User: The target is the telomeric single stranded DNA binding POT1/Cdc13 domain-containing protein from Aphanomyces.
Target sequence: MSLKRRSSTPPPTRVRDFPLLVEKSKGDKDKLVVHLQVIVLDMDDLQTSTSAYVSVLIADDTAAATLLLKRSMAQCLNFGDILSVENAALVFHNTHLVVSLTPTGRLERVGEFTMVFKENPNVSNYVYTKDSSGLMVCPRFLDLSISRVRIQVLDRRPKPPQPR
Starting binder sequence: GPPIDLDELLRRLRQVAKRFDLKYEQSEPLIGKDGEPYIEVILEVLNDQQEALREIKRAVRRAPDAKMTIEN

The two are predicted to dock like this:
């Protein structure tokens, strides 16, 4: 009689939520393993870079981020590819949050579908610092500055229609 | 244009929140100081989402029974 929880792939993590996931993780790296569905928007020029890792700009319909890939894997990608990434990890490259593959990570091209994407905010542009306990904390005021818009509306009965 | 009522304002605010993927919170009906019922909506808008803020302001301006404040 026990109904299993959905055994399919969990819904992708929204790129916009990466800073929140980092905050909630409290340094627990296992909580930073994510599944993503994103579109490739740009990448480092492979001819001018000799680095073993390549920065790939990815986005979903909420935000953008940097994906670090081995050069051999990045060579297989094209602008506009839509990727399904399983067992990716949110990690820090210096002071910036980026996405990398875990050792069990999988990256698959799932096609070129019409996909809404946002290049802003780019969550990899946020500058993180270490607090006194060594946890990486997100700056509050750059692209994460949040305004709370409070709207109070009186619940009045409708007025009779007026001639116009 | 004509003024809009509570239900239409809430519909527009939810539409803006969906269009721009904003966090949207709506209270249960509350009773104000003078006994008048009201509803409170909070939207969270990122600094780079100025178009979303403009759409919210436009909707609120059409609703004479609404007041808006912005908190950082």
């Amino acid at each position: 009689m026990s109904l299993k929880r959905r055994s399919s792939t969990p819904p992708p993590t929204r790129v916009r939520d990466f800073p929140l996931l980092v905050e909630k993780s409290k340094g627990d790296k296992d909580k930073l393993v994510v599944h993503l569905q994103v579109i490739v928007l740009d990448m480092d020029d492979l001819q001018t870079s000799t680095s073993a890792y390549v920065s790939v700009l990815i986005a979903d319909d909420t935000a953008a981020a940097t994906l670090l890939l081995k050069r051999s894997m990045a060579q297989c990608l094209n602008f506009g590819d839509i990727l399904s990434v399983e067992n990716a990890a949110l990690v820090f490259h210096n002071t910036h949050l980026v996405v990398s593959l875990t050792p069990t990570g999988r990256l698959e091209r799932v096609g070129e579908f019409t996909m809404v994407f946002k290049e802003n905010p780019n969550v990899s542009n946020y500058v993180y610092t270490k607090d006194s306990s060594g946890l990486m904390v997100c700056p509050r005021f750059l692209d994460l500055s949040i305004s709370r818009v409070r709207i109070q509306v009186l619940d009045r009965r409708p007025k009779p229609p007026q001639p116009r | 244009g004509p003024p809009i009522d509570l239900d239409e304002l809430l519909r527009r605010l939810r539409q803006v929140a969906k269009r721009f993927d904003l966090k949207y919170e709506q209270s249960e009906p509350l009773i104000g100081k003078d006994g008048e019922p009201y509803i409170e909506v909070i939207l969270e808008v990122l600094n780079d989402q100025q178009e979303a803020l403009r759409e919210i302001k436009r909707a609120v301006r059409r609703a004479p029974d609404a007041k808006m404040t912005i908190e950082n």
No laboratory measurements appear here: structures and effects on binding alike are computed. Each round's replacements are made on the baseline, meaning the best design so far. The first round is E44D/M68E, on binder strands 3 and 4. What do they do?

Advisor: The pair scores level with the baseline, so the starting design stays. D44 keeps what E44 had: packing on target I146 and a salt bridge with target R148. M68 packs on target V149 and I151, while E68 makes only slight contact with R150 and I151. Elsewhere, binder D7 gains a salt bridge with target R157, and that new charge pairing may offset the lost greasy contact.

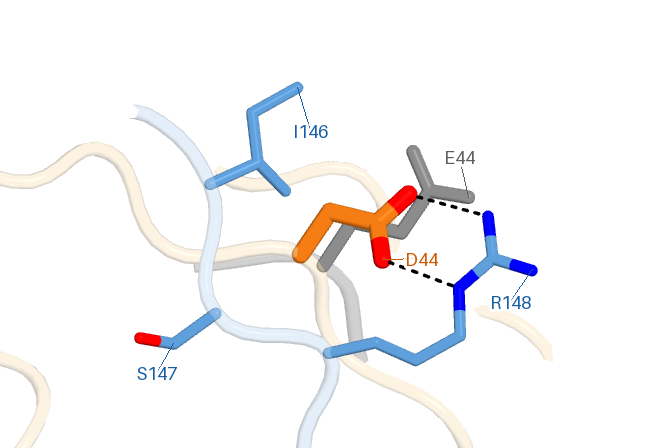
Close-up of E44D, with the old side chain gray, the new one orange and target residues I146, S147 and R148 blue. Here and below, any dashes link polar atoms that lie close in one sampled model; the discussion ignores those that don't recur across predictions.

User: Next is K18R/D21Y, at the end of helix 1 and in the loop after it. How does this round compare?

Advisor: It is expected to be a much stronger binder, and both replacements join the baseline. K18 had no steady target contact; R18 forms salt bridges with target D42 and D44, and its side chain hydrogen-bonds to the backbone of M43. D21 had bridged to target R14. Y21 instead packs on target T66, H96, V98 and S124 and hydrogen-bonds to H93. Binder R14 also gains a salt bridge with target D42. A likely reason is that positive charge suits the acidic D42 and D44 while an aromatic ring suits the mixed surface by Y21, but the round can't divide the credit.

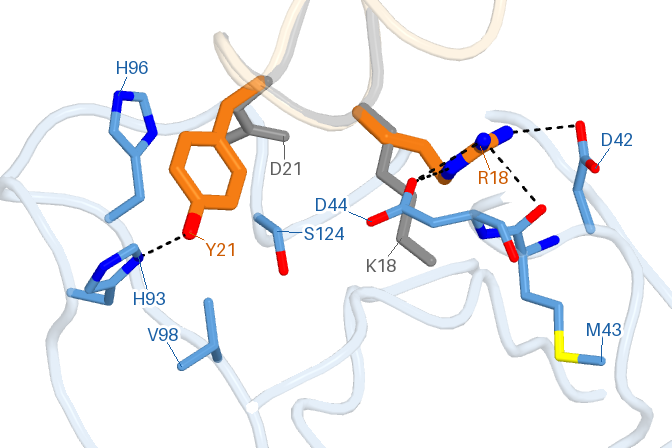
Close-up of K18R and D21Y, with the old binder laid onto the new pose and target residues D42, M43, D44, H93, H96, V98 and S124 drawn.

User: On that baseline comes D7S/A63V, in helix 1 and the loop before strand 4. What is the effect?

Advisor: The double variant is predicted to bind better, a plain gain, and both replacements are carried forward. The contacts explain little of it. D7 only grazed target R157, and S7 touches nothing steadily. A63 had no steady contact, while V63 lightly meets target V153. That small greasy contact may help, but neither replacement was tried alone.

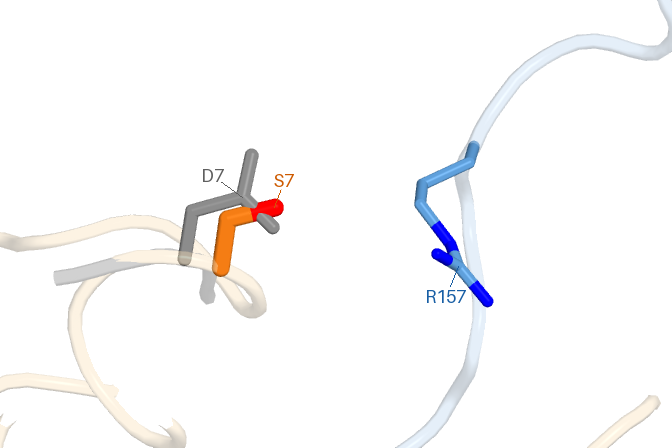
Close-up of D7S beside target residue R157.

User: What about L13M/R14Y, neighbors in helix 1?

Advisor: This variant is much less likely to bind, by the model, and the baseline is kept. L13 packs on target I151, and R14 holds a salt bridge with target D42. The variant gets no reliable placement on the target, so its own contacts can't be read. Tyrosine carries no charge to pair with D42, which may be part of the problem; methionine's share is unknown.

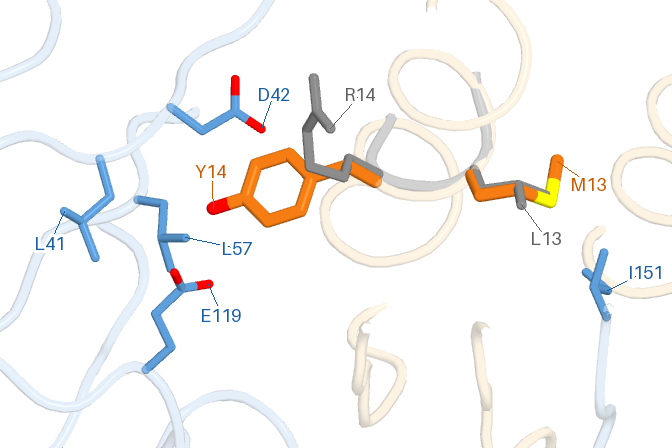
Close-up of L13M and R14Y, with the variant laid onto the earlier design's pose and target residues L41, D42, L57, E119 and I151 drawn.

User: E44D returns, now with V45R beside it on strand 3. Where does E44D/V45R land?

Advisor: Far below the baseline, which stays unchanged. In the baseline E44 packs on target I146, and V45 pairs backbone to backbone with target S147. The model can't settle the variant into a trustworthy pose. E44D was part of an even result in the first round, so suspicion leans toward V45R, perhaps because it puts a long positive charge near target R148 and R150. That is a comparison across different baselines, not proof.

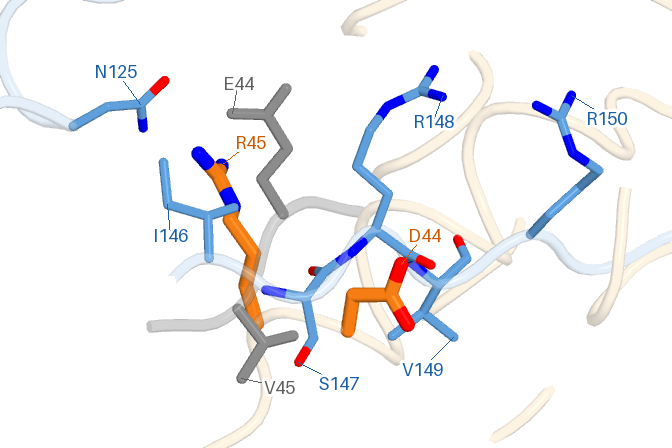
Close-up of E44D and V45R, with the variant laid onto the earlier design's pose and target residues I146, S147, R148 and R150 among those drawn.

User: Now L6M/V41Y, one replacement in helix 1 and one in the middle of strand 3.

Advisor: These replacements are predicted to weaken binding sharply, so neither is kept. M6 still packs on target V153 and D155 but loses L6's contact with R157. Y41 keeps the backbone pairing with target I151 and even adds packing on I151 and V153. Yet binder L9 and A66 lose their packing on V153, and L22 loses its backbone hydrogen bond to target N125. Tyrosine's bulk may cost more around it than it adds, though L6M could contribute.

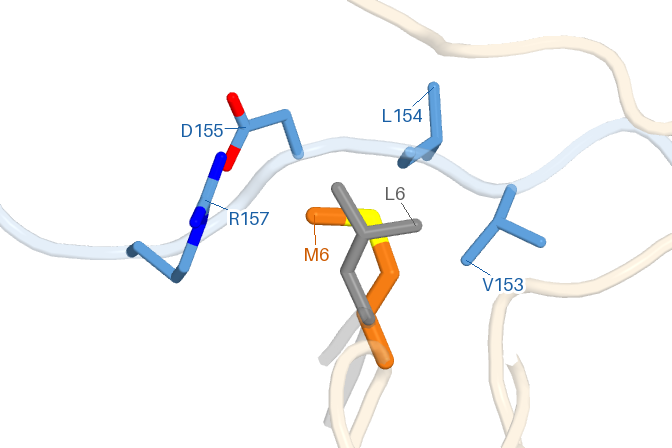
Close-up of L6M near target residues V153, L154, D155 and R157.

User: L22Y/K23L changes two residues in the loop after helix 1. What does the model say?

Advisor: It rates the variant a far weaker binder, and the baseline stands. L22's backbone hydrogen-bonds to target N125, and K23 brushes target N120 and N125. No dependable pose emerges with Y22 and L23, so the contacts can't show which one hurts. Leucine at 23 does swap a charged side chain for a greasy one near two polar asparagines, a plausible drawback.

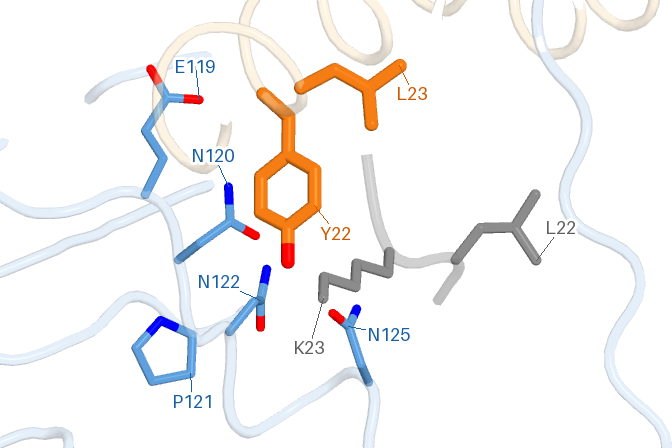
Close-up of L22Y and K23L, with the variant laid onto the earlier design's pose and target residues E119, N120, P121, N122 and N125 drawn.

User: And L22G/K23G, glycine at both of those positions?

Advisor: This one also scores far below the baseline and is dropped. The contacts at stake are the same: the L22 backbone hydrogen bond to target N125 and K23's light touch on N120 and N125. Again the binder isn't placed with confidence. Glycine has no side chain and makes a loop more flexible, which may loosen this stretch.

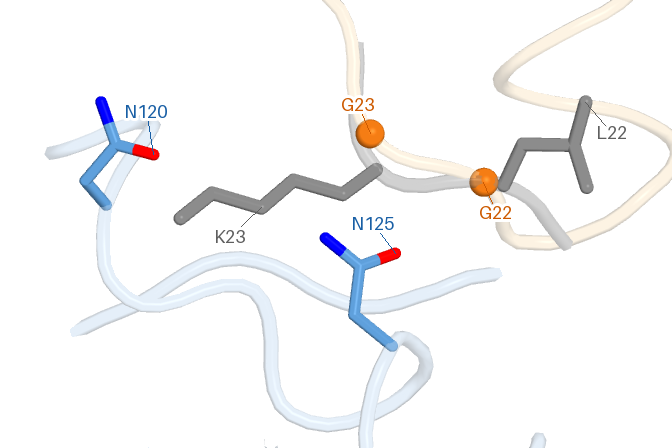
Close-up of L22G and K23G near target residues N120 and N125.

User: E25D/E71W pairs a replacement on strand 1 with one on strand 4. What happens?

Advisor: Predicted binding hardly moves, and the baseline remains. D25 hydrogen-bonds to target N120, which E25 only grazed. W71 keeps the backbone pairing with target R148 but trades E71's salt bridge with R148 for packing on R148 and R150. A broad aromatic ring can lie against arginine, so that contact may make up for the lost charge pair.

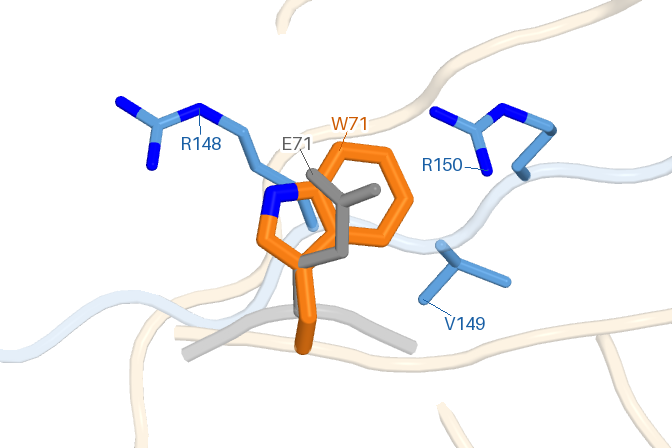
Close-up of E71W against target residues R148, V149 and R150.

User: How does L6F/I70Q do, in helix 1 and on strand 4?

Advisor: It is expected to be a much weaker binder, so L6 and I70 stay. L6 packs on target V153, D155 and R157; I70 lightly touches S147, R148 and V149. The variant has no pose firm enough to read. Phenylalanine is greasy too but larger than leucine, so size may matter at 6, while glutamine puts a polar group at 70. The round can't separate them.

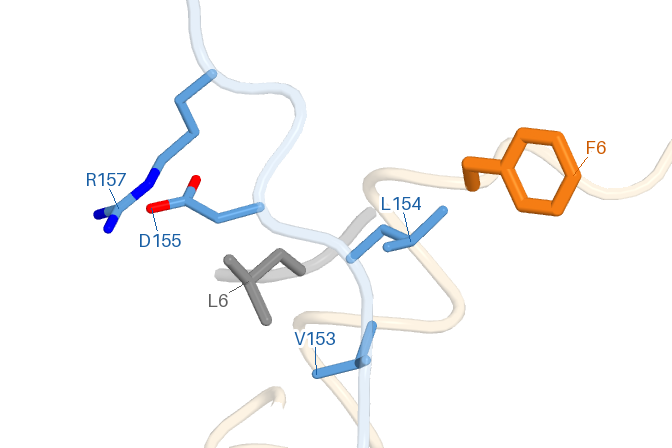
Close-up of L6F, with the variant laid onto the earlier design's pose and target residues V153, L154, D155 and R157 drawn.

User: Y21N/D65N puts asparagine in two separate loops. Does the model accept it?

Advisor: No: the variant is far less likely to bind, by the model, and the baseline holds. Y21 packs on target T66, H96, V98 and S124 and hydrogen-bonds to H93. D65 packs on target L154 and R156 and forms a salt bridge with R156. Asparagine offers neither Y21's ring nor D65's charge, which fits the drop, but with no confident placement the two losses can't be weighed.

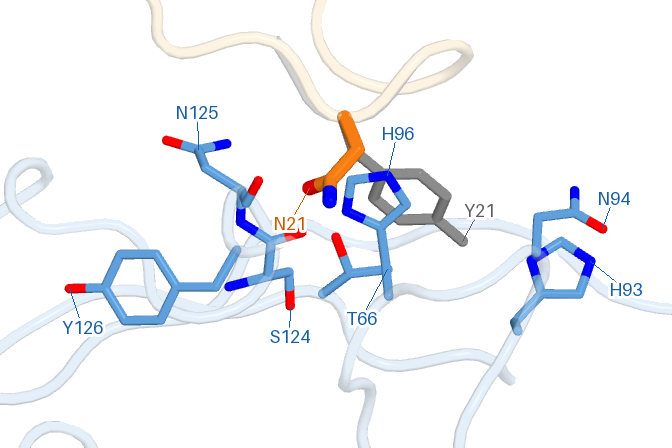
Close-up of Y21N, with the variant laid onto the earlier design's pose and target residues T66, H93, H96, S124 and N125 among those drawn.

User: D65N comes again, this time with Y38L on strand 3.

Advisor: Y38L/D65N is predicted to bind much worse and isn't carried forward. This time the contacts are readable. L38 still packs on target L154 and adds Q152, so that side looks intact. N65 loses the packing and the salt bridge with target R156, keeping only slight contact with Q152 and R156. The missing negative charge is the likelier cause, though the replacements came together.

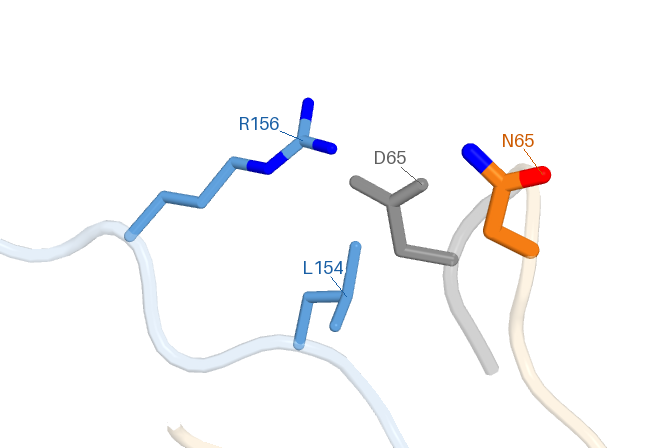
Close-up of D65N beside target residues L154 and R156.

User: E44R/M68N revisits the two positions from the first round. What is the outcome?

Advisor: A steep predicted loss, leaving the baseline as it was. E44 packs on target I146, and M68 packs on target V149 and I151. The variant can't be placed reliably. R44 would bring positive charge close to target R148, and N68 is polar where the neighbors are greasy; either could hurt.

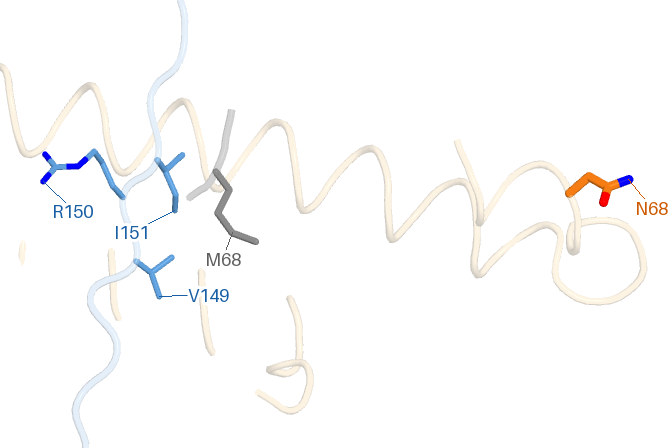
Close-up of M68N, with the variant laid onto the earlier design's pose and target residues V149, R150 and I151 drawn.

User: What do E36S/V41A do, both on strand 3?

Advisor: They score far below the baseline, and both are discarded. E36 only skims target L154 and R156, while V41 pairs backbone to backbone with target I151. No confident pose is available to show what changes. Alanine is smaller than valine, and the larger tyrosine also came with a big drop, so valine's size may suit position 41. Each test had a partner, however.

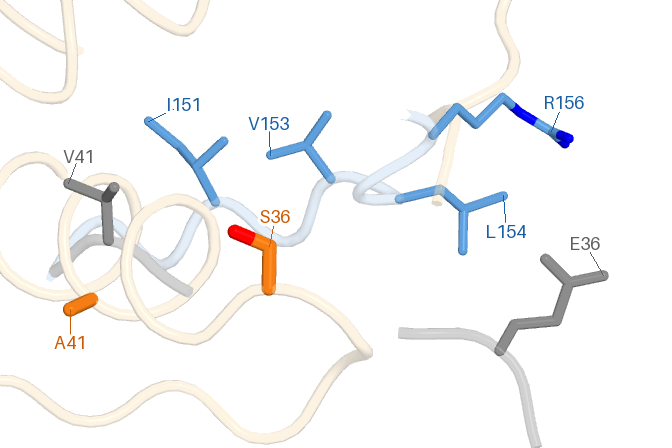
Close-up of E36S and V41A, with the variant laid onto the earlier design's pose and target residues I151, V153, L154 and R156 drawn.

User: And L6H/V45S, in helix 1 and on strand 3?

Advisor: The model expects weaker binding, a plain loss rather than a collapse, so the baseline is kept. H6 holds its packing on target V153 but loses D155 and R157. S45 keeps the backbone pairing with target S147. Nearby, binder N47 loses its backbone pairing with target S145, and E40 stops packing on Q152, though E44 gains packing on R148. Histidine is more polar than leucine, a likely handicap against V153.

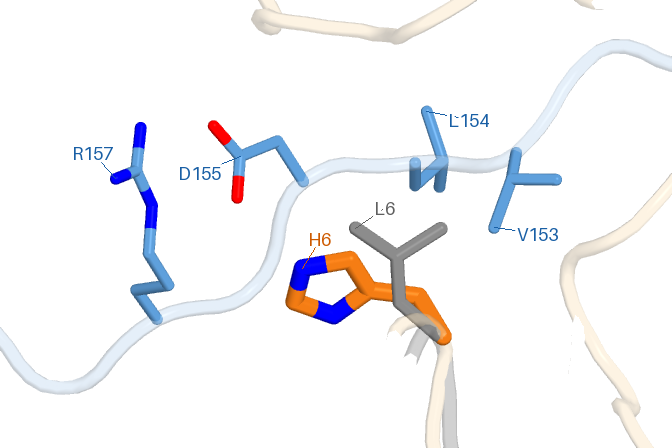
Close-up of L6H near target residues V153, L154, D155 and R157.

User: R14Y is back, joined by Y38R. How does R14Y/Y38R fare?

Advisor: It is predicted to be a drastically poorer binder, and neither replacement stays. R14 has its salt bridge with target D42, and Y38 packs on target L154. The variant's placement is too uncertain to read. Both rounds with R14Y end in large drops, consistent with a need for positive charge near D42, but its partner differed each time and was never ruled out.

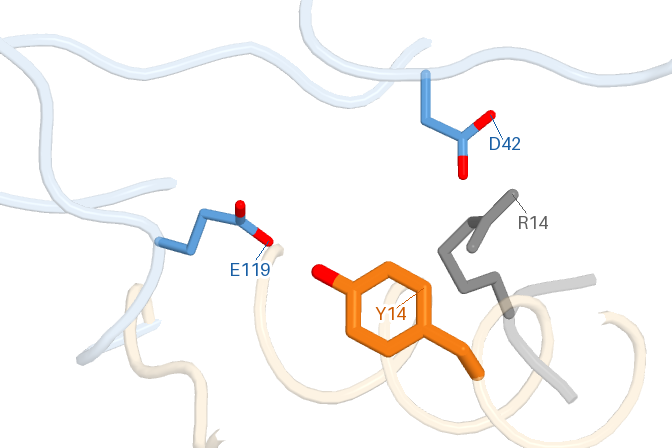
Close-up of R14Y, with the variant laid onto the earlier design's pose and target residues D42 and E119 drawn.

User: K23N/L43Y changes the loop after helix 1 and strand 3. Better or worse?

Advisor: Worse, by a plain margin in the predictions, so the baseline carries on. The local contacts actually grow: N23 hydrogen-bonds to target N125, and Y43 keeps its backbone pairing with V149 while packing on V149 and I151. Against that, Y21 loses its backbone hydrogen bond to N125, and D65 stops packing on target R156. Those losses may matter, but the contacts don't settle it.

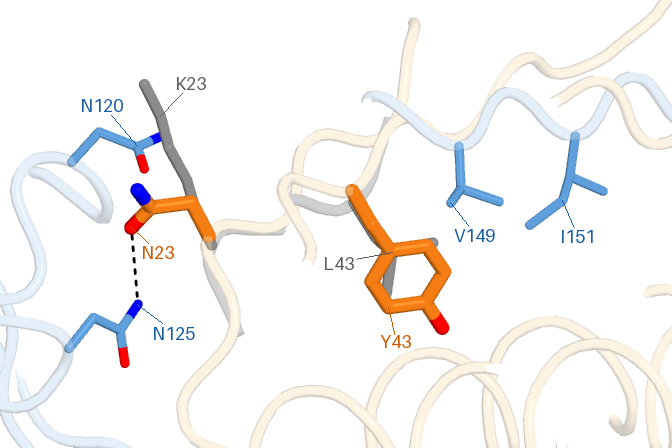
Close-up of K23N and L43Y near target residues N120, N125, V149 and I151.

User: What about K23L/L43V, at the same two positions?

Advisor: The computed drop is large, and the baseline is untouched. V43 keeps the backbone pairing with target V149, but L23 has no steady contact. Farther off, R18 loses its salt bridge with target D44 and its packing on M43, and Y21 loses its hydrogen bond to H93. Weaker charge pairing and polar contact there fit the result, although the contacts don't say which replacement causes it.

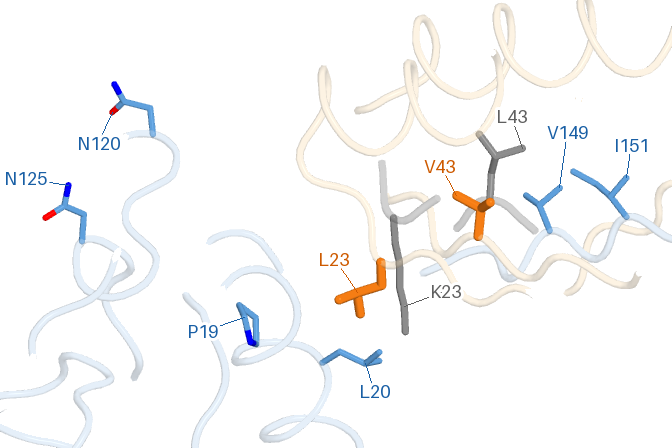
Close-up of K23L and L43V, with target residues N120, N125, V149 and I151 among those drawn.

User: E40N/E44Q takes two acids off strand 3. What does that do?

Advisor: It is predicted to weaken binding plainly, and the baseline keeps both glutamates. Q44 still packs on target I146. N40 loses E40's salt bridge with target R150 and its hydrogen bond to Q152, retaining only light contact there. Asparagine is shorter and uncharged, so the lost pairing with R150 is a reasonable explanation.

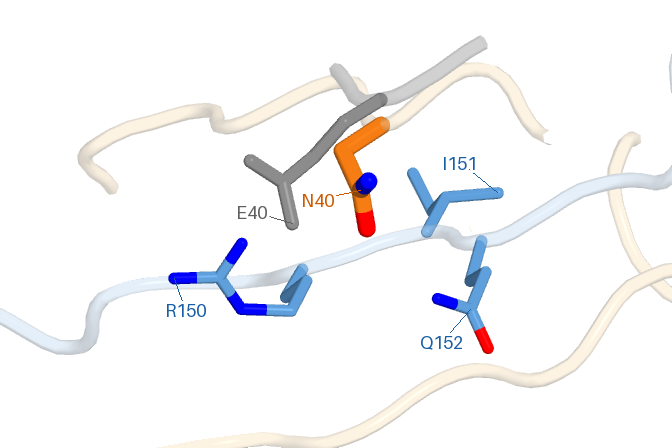
Close-up of E40N beside target residues R150, I151 and Q152.

User: Which design is best after all these rounds?

Advisor: The baseline carrying K18R, D21Y, D7S and A63V. It is predicted to bind far better than the starting design.
Final binder sequence: GPPIDLSELLRRLRQVARRFYLKYEQSEPLIGKDGEPYIEVILEVLNDQQEALREIKRAVRRVPDAKMTIEN

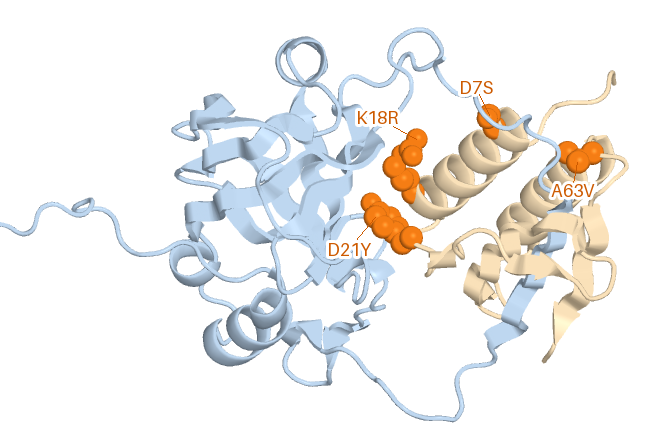
The whole final complex, with the target pale blue, the binder pale orange and the side chains that differ from the start shown as orange spheres.

User: So what does this target want from a binder?

Advisor: The predictions favor a binder whose strands 3 and 4 pair with the target strand from R148 to L154. On strand 3, I39, V41, L43 and V45 pair through their backbones. Changes at 41, 43 and 45 all came with losses, so the present greasy side chains look safest, though every test was paired.

Around that strand, acids suit the target's arginines: E40 faces R150 and D65 faces R156. Avoid removing those charges. E71 also pairs with an arginine, R148, but tryptophan there came out even. At 44, aspartate was tolerated once, while arginine came with a large loss.

Near target D42 and D44, the favored side chains are positive: R14 and R18. At 21, a tyrosine fits among T66, H93, H96, V98 and S124. In the neighboring loop, L22 and K23 are best left alone, since every change tried there accompanied a loss.

Helix 1 needs leucine at 6, where methionine, phenylalanine and histidine all came in losing pairs, and probably at 13. M68 adds greasy contact with V149 and I151, but its importance is less certain, because glutamate there came out even in the starting design.